User: How does a small protein grip a surface where acidic side chains lie beside greasy ones and histidines? The target is a DUF7344 domain-containing protein from Halogranum, and the binder is a 90-residue helical minibinder.

Target sequence: MSVEDRGSTFTIATTDDDLDADIPAETASDVFANARRRAVLTCLRDRDSTMEIDELAEAVAAEEFGTSREEVPEDRFERVLVSLHHTHLPKLADASIVSITQTNGVHVTGNAAAFEVLA

Starting binder: MSRRERRRRINRALFGLAQFRERLLREMLRRFKGMSIEERRALLRAVNRTLLEAMRIIARALGRPGLARAFEEYQRENAAEENREFVIAA

Co-folded model of the target and the binder:
Amino acid sequence: MSVEDRGSTFTIATTDDDLDADIPAETASDVFANARRRAVLTCLRDRDSTMEIDELAEAVAAEEFGTSREEVPEDRFERVLVSLHHTHLPKLADASIVSITQTNGVHVTGNAAAFEVLA
Amino acid sequence: MSRRERRRRINRALFGLAQFRERLLREMLRRFKGMSIEERRALLRAVNRTLLEAMRIIARALGRPGLARAFEEYQRENAAEENREFVIAA
């Protein structure tokens, strides 16, 4: 089995029926303690709730570095992108705050309840 | 190759790596059901550290030191998160 076999392991991408899920207060406190996770949700809220992950990493890196998305240095983009894929998006998805979909790219969709917590 | 196309390719590779890592960790946990909770946590940490260290080394060998630094930062951040999450999950 090659490391590129993606067909059978994408249960996170199929969790969109969790849109009505409650977010326990202690889980929300832990998830929102990290500034990068908060920035992810802010970007998703501002962009109609759905973004490709590389677009999301550009937006978050631009906010953190104080530049436009086009001027983000590649090392800043890569640092954010790695952390989104391996730490922050899995944590947000496990808490049912976002959903990840593999349709024509890899997209992240924010749940409406999560945006209310940001207020 | 454009900057945007380069970023898209890196994104898809990193997604594949994340999915591979998750599948590997789940498979190892399934195969070693008789382990205690502490032994399973130690195994998960060891596997995760080894995979990320290998990716860091490979990135440097391929002339991608910025990507290697990104994995190094992730490794430090992930270790702190793992300790917190293992306490909560266990």

Reply: It has to cover the nonpolar patches without stranding charged groups away from water or a partner. All structures and binding changes here are computed, and none is confirmed by measurement. Each variant changes the binder and is compared with the template, the best design up to that point.

User: Which way does predicted affinity move with E73Q?

Reply: Upward, so this becomes the template. Glu73, in the binder's third helix, forms a salt bridge with target Arg79, which Gln73 only grazes. Losing a bridge doesn't explain a gain, though shedding negative charge may suit an acidic target.

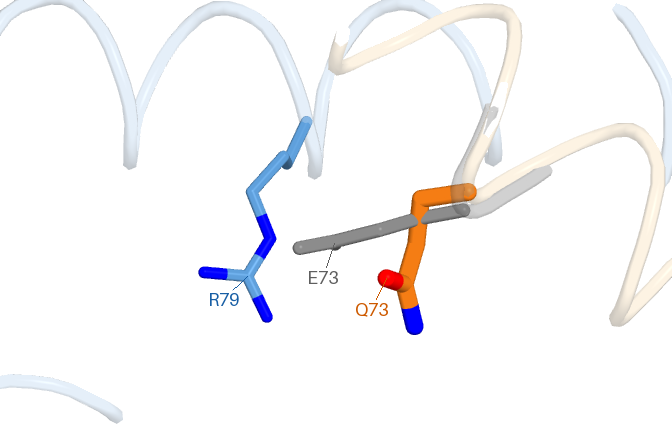
E73Q near target Arg79, with the old side chain gray, the new one orange and target residues blue. Each close-up shows one of several predicted models, with close polar atoms joined by dashes; the text counts only contacts that most of the models share.

User: Is L67W with E77D a predicted upgrade over the template?

Reply: No, it's a large downgrade, with no reliable pose. In the template's third helix, Leu67 rests against target Glu78 and hydrogen-bonds to it through the backbone, while Glu77 just brushes target Ser83. Tryptophan may be too bulky, but the two changes can't be separated.

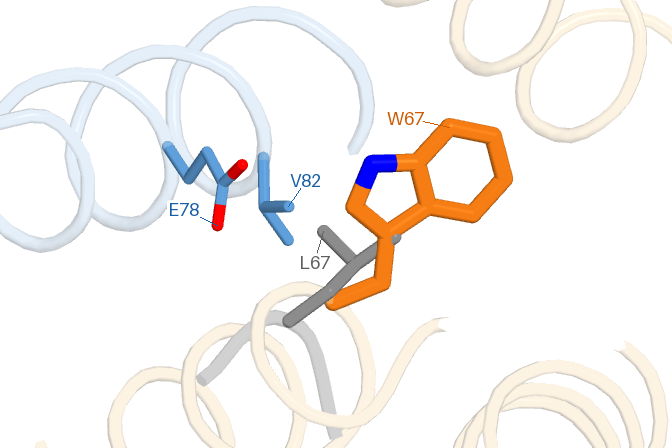
L67W with target Glu78 and Val82.

User: What are R8Y and E22D together likely to do to binding?

Reply: Likely diminish it sharply, and the binder finds no convincing placement. In the first helix, Arg8 only skims target Asp54 and Glu22 has no lasting contact. Such sparse contacts explain little, although removing a positive charge near an aspartate could hurt.

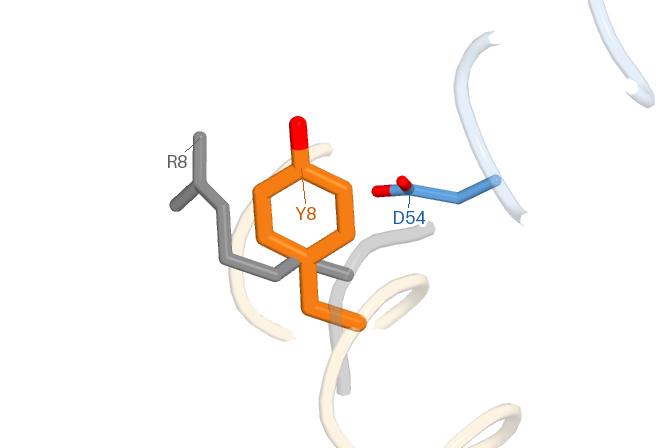
R8Y near target Asp54, with the variant laid onto the earlier pose.

User: Does Q19R reduce the binder's predicted affinity?

Reply: Yes, greatly. Gln19, in the first helix, has no stable contact, whereas Arg19 lightly touches target Pro90, Ile100 and Gln102. The binder shifts: its Arg26 gains a salt bridge to target Asp94, but its Arg7 loses one to target Glu58. That rearrangement may be the cost in this template.

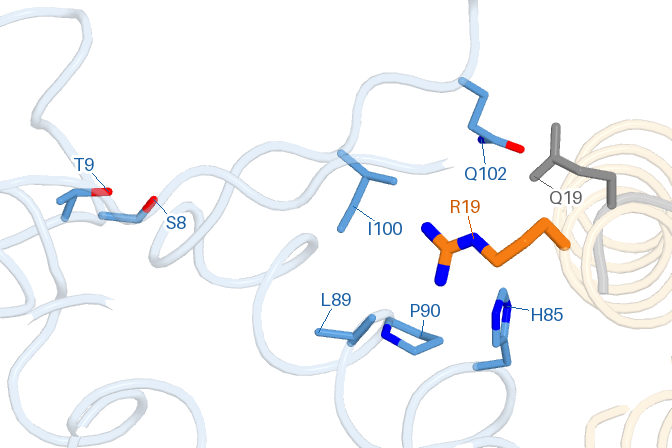
Q19R amid target residues including Pro90, Ile100 and Gln102.

User: Would the I10L and L17V variant be expected to bind less well?

Reply: No, about as well, and the template stays. In the first helix, Leu10 settles against target Glu78 and Leu81, which Ile10 only grazes, while position 17 brushes target His86 either way. Both swaps preserve hydrophobic character, which may be why they are tolerated.

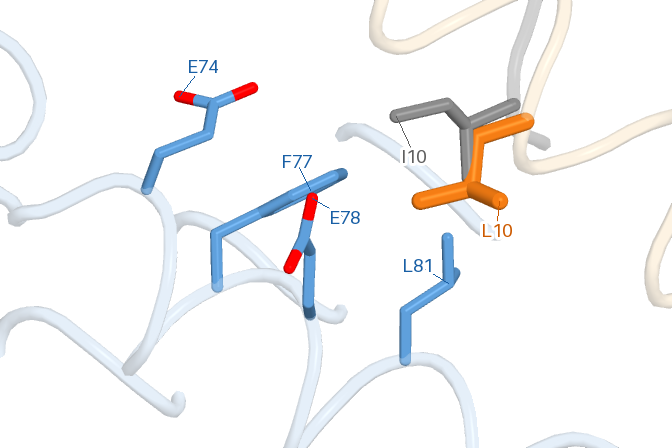
I10L with target Glu74, Phe77, Glu78 and Leu81.

User: Judge the L25R and E81R variant: does predicted binding drop?

Reply: Yes, steeply. Binder Glu81, in the third helix, pairs with target Arg37, and reversing its charge removes that bridge. Position 25 has no steady contact either way, though arginine there might disturb the binder's own packing. The pose also moves, drawing binder Arg7 off target Glu58.

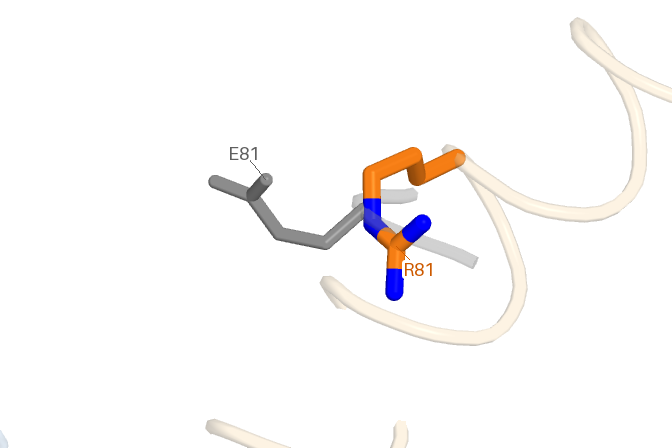
E81R with the old binder laid onto the new pose and no target residue close enough to draw.

User: Where does computed affinity go with L44R and L67R?

Reply: Far downward, leaving no dependable pose. Arg67 might seem a partner for target Glu78, but it would also bring charge close to the nonpolar target Leu81 and Val82. Leu44, in the second helix, makes no steady target contact, so replacing it could instead damage the fold.

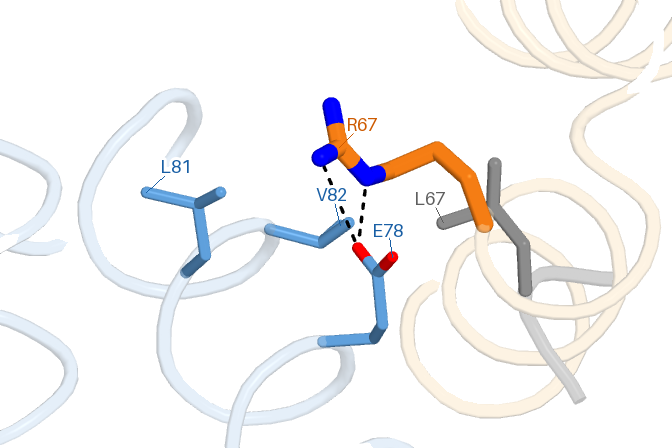
L67R with target Glu78, Leu81 and Val82.

User: Is R64K with L67F an upgrade for predicted binding?

Reply: Yes, and both changes enter the template. Phe67 extends leucine's contact with target Glu78 to Leu81 and Val82, plausibly offering a flat, nonpolar face without tryptophan's bulk. In the preceding loop, Lys64 bridges to target Glu74, where Arg64 pairs with Glu78. The pose shifts, giving binder Arg4 and Arg7 salt bridges to target Glu52 and Asp54, respectively. Neither change can take sole credit.

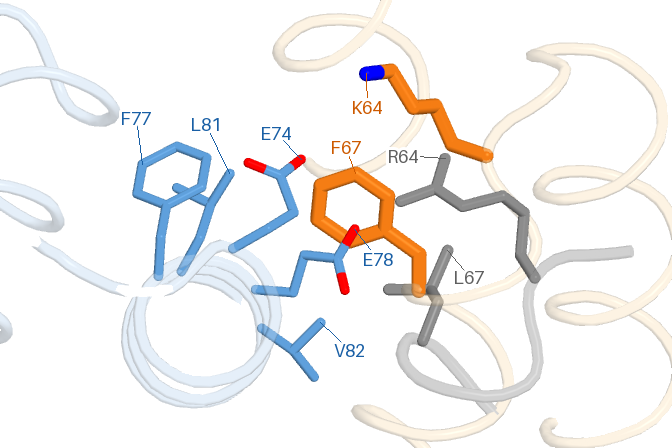
L67F and R64K with target Glu74, Phe77, Glu78, Leu81 and Val82.

User: What's K64H likely to do to binding?

Reply: Likely weaken it. Lys64's bridge to target Glu74 disappears, and His64 holds no contact, presumably because it is shorter and mostly uncharged. Binder Arg7 picks up Glu74 but gives up its bridge to target Asp54.

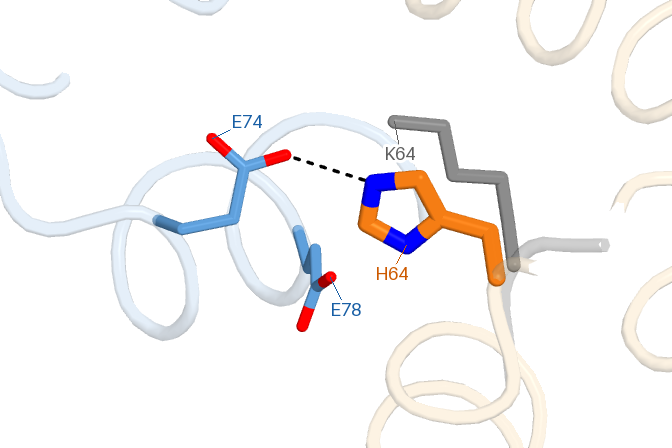
K64H with target Glu74 and Glu78.

User: Does A70F lower the computed affinity?

Reply: Yes, by a lot. Ala70, in the third helix, sits against target Glu78 and Arg79, while Phe70 meets Asp75 and Glu78. The binder moves, and its Arg4 and Arg7 lose their bridges to target Glu52 and Asp54. The helices probably approach too closely here to fit a ring.

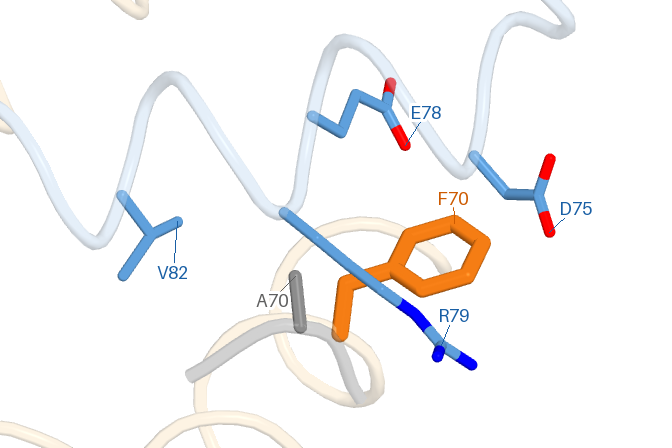
A70F with target Asp75, Glu78, Arg79 and Val82.

User: Would the K64I variant be predicted to bind less well than the template?

Reply: Yes, less well. Isoleucine cannot form lysine's bridge to target Glu74 and finds no other steady contact. Binder Arg7 again trades target Asp54 for Glu74. Together with histidine, this suggests that the loop needs a long, positive side chain.

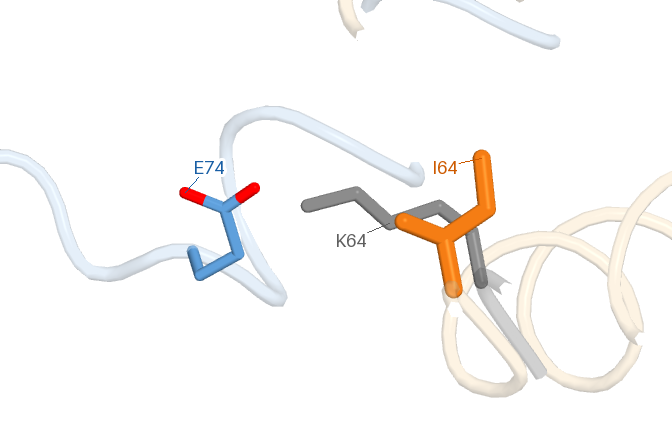
K64I near target Glu74.

User: Judge N11Q with R12H: does modelled binding fall?

Reply: Yes, it falls. Asn11, in the first helix, hydrogen-bonds to target Asp54 and touches Ile53. The longer Gln11 lies against target Ile53 and Val106 without that bond, so the amide's reach may matter. Position 12 has no stable contact either way, but losing its charge could contribute.

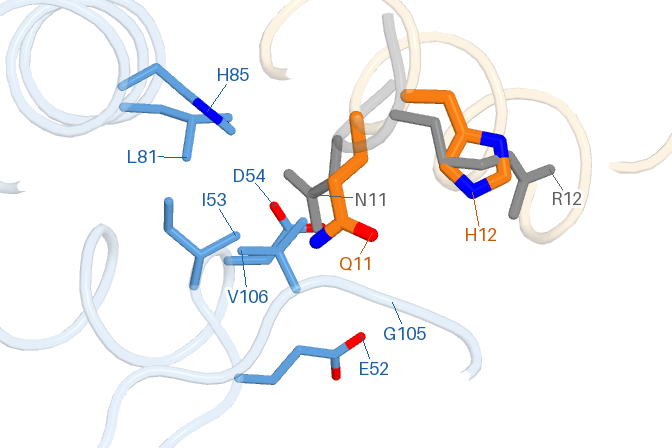
N11Q and R12H amid target residues including Ile53, Asp54 and Val106.

User: In which direction do R21Y and E22D take predicted affinity?

Reply: Sharply downward. Arg21, in the first helix, hydrogen-bonds to the backbone of target His86, while Tyr21 merely grazes target Phe10. Glu22 lies near the like-charged target Asp94, whereas Asp22 meets target Phe10, Thr11 and Ile12 in a shifted pose. These new contacts apparently don't repay the loss of Arg21's bond and the bridges to target Glu52 and Asp54.

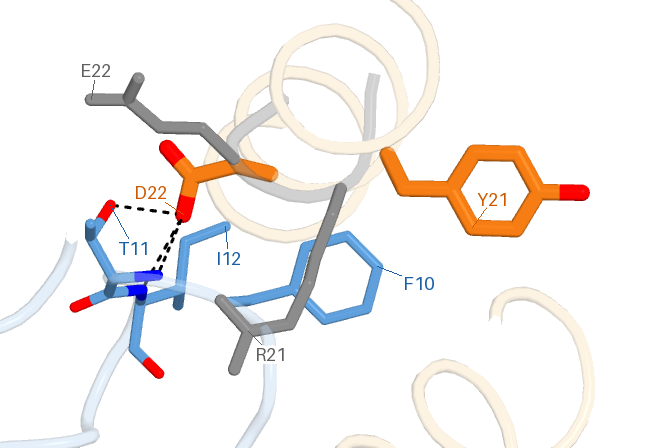
E22D and R21Y with target Phe10, Thr11 and Ile12, the old binder laid onto the new pose.

User: Is A18M an upgrade in the predictions?

Reply: No, it's a sideways move and isn't kept. Ala18, in the first helix, touches target His85 and His86, and Met18 retains only His86. The pose adjusts, with binder Asn11 switching its hydrogen bond from target Asp54 to His85. Methionine's flexibility may let it fit without adding much.

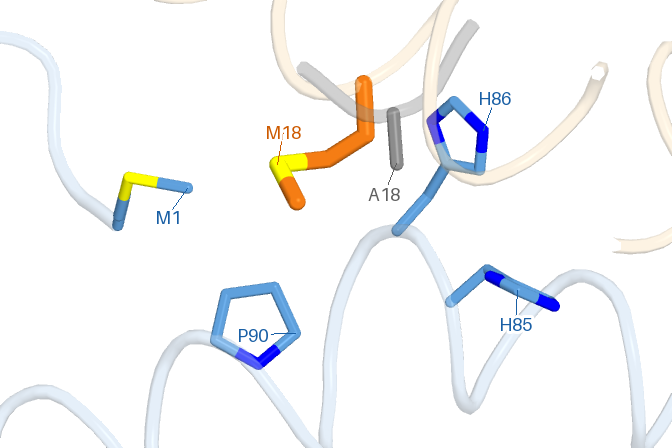
A18M with target Met1, His85, His86 and Pro90.

User: What are L17Q and A18D likely to do to binding?

Reply: Likely reduce it severely. Gln17 loses leucine's packing against target His86. Asp18 hydrogen-bonds to that histidine, but the binder shifts and its Phe15 leaves target Ile100 and Val106. The new bond probably can't offset putting polar groups into a nonpolar contact.

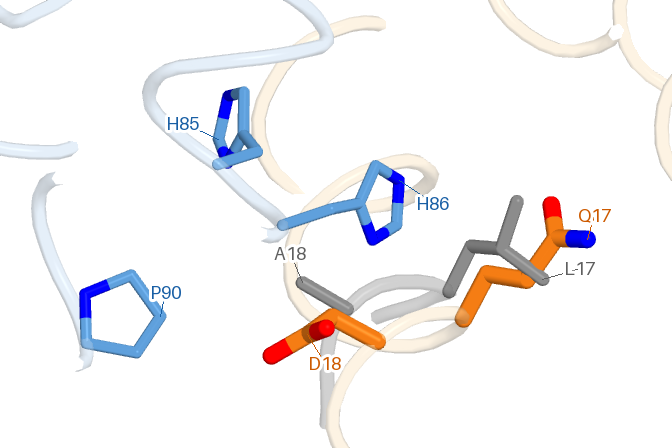
A18D and L17Q with target His85, His86 and Pro90.

User: Do L14Q and L17T reduce the expected affinity?

Reply: Yes, drastically, and no clear pose emerges. In the template's first helix, Leu14 covers target Leu81 and His85, and Leu17 lies against His86. Polar replacements plausibly weaken this hydrophobic center, though their separate effects are unknown.

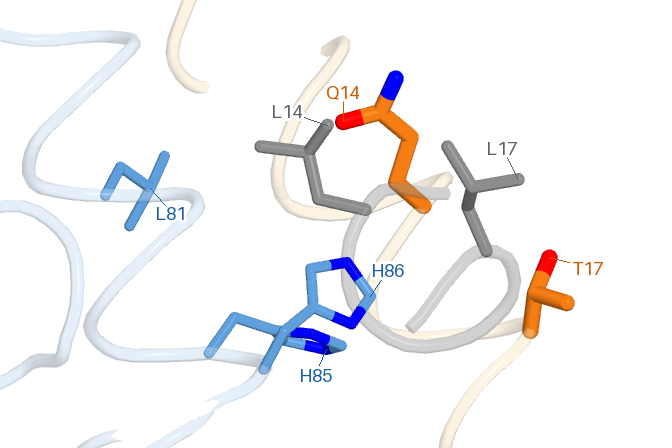
L14Q and L17T with target Leu81, His85 and His86.

User: Would the F15Y and Q19R variant be expected to bind less well?

Reply: No, it is predicted to bind better, and both changes carry forward. Tyr15 keeps phenylalanine's contacts with Ile100, Gln102 and Val106 on the target's strands and adds His85. Arg19 has no steady contact. Tyrosine is the tempting explanation, since Q19R alone fares badly earlier, but that is on a different template and F15Y never appears alone.

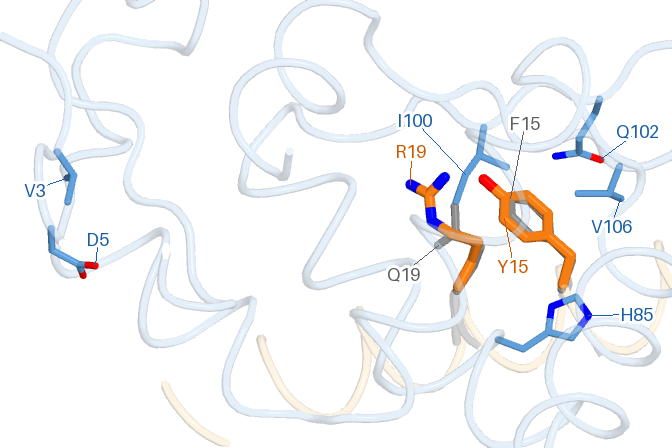
F15Y and Q19R amid target residues including His85, Ile100, Gln102 and Val106.

User: Judge G66S with Y74D: does computed binding drop?

Reply: No, it holds steady, and the template is unchanged. In the third helix, Ser66 hydrogen-bonds to target Glu78, which glycine only skims. Asp74 preserves tyrosine's contacts with target Val82 and Ser83 and a hydrogen bond to Thr87, but loses His86. Gains and losses may cancel.

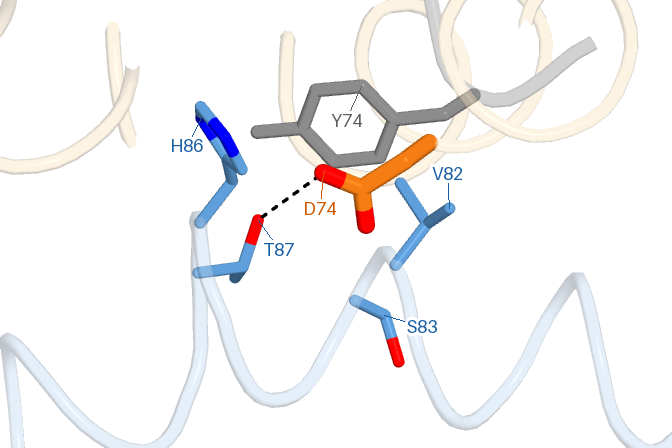
Y74D with target Val82, Ser83, His86 and Thr87.

User: Which way does predicted affinity go with R7F and L17D?

Reply: Steeply downward, with no trustworthy pose. Phenylalanine cannot replace Arg7's salt bridges to target Asp54 and Glu58, and aspartate puts a charge where Leu17 meets target His86. Either could be responsible.

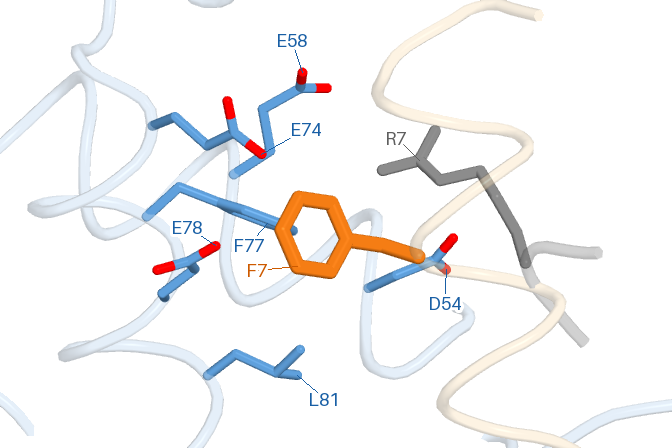
R7F amid target residues including Asp54 and Glu58.

User: Which design comes out best overall?

Reply: The one carrying F15Y, Q19R, R64K, L67F and E73Q. It is predicted to bind far better than the starting design, and its interface is modelled with confidence.

Final binder: MSRRERRRRINRALYGLARFRERLLREMLRRFKGMSIEERRALLRAVNRTLLEAMRIIARALGKPGFARAFEQYQRENAAEENREFVIAA

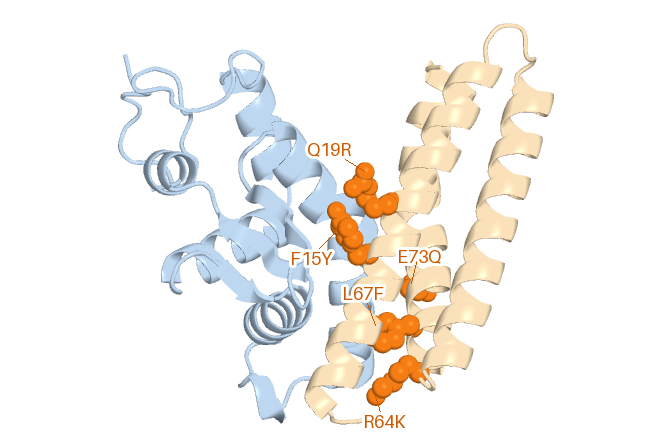
The final complex, with the target pale blue, the binder pale orange and side chains that differ from the start as orange spheres.

User: What does this target want from a binder?

Reply: The predictions favor a nonpolar center flanked by positive charge. Binder Arg4 and Arg8 pair with target Glu52, Arg7 with Asp54 and Glu58, and Lys64 with Glu74. Binder Asn11 hydrogen-bonds to target Asp54, and Arg21 to the backbone of His86.

In the center, binder Leu14, Leu17, Phe67 and Phe71 cover the target's stretch of Leu81, Val82, His85 and His86, while Tyr15 reaches target Ile100, Gln102 and Val106. Binder position 70 appears to need a small side chain, position 18 accepts alanine or methionine, and position 73 does better with glutamine than glutamate.

The predictions argue against a bulky ring at binder position 70 and against losing the positive charge at 64. With less certainty, because these changes come in pairs, they also disfavor polar residues at 14 and 17, aspartate at 18, tryptophan or arginine at 67, and aromatic replacements for Arg7, Arg8 and Arg21.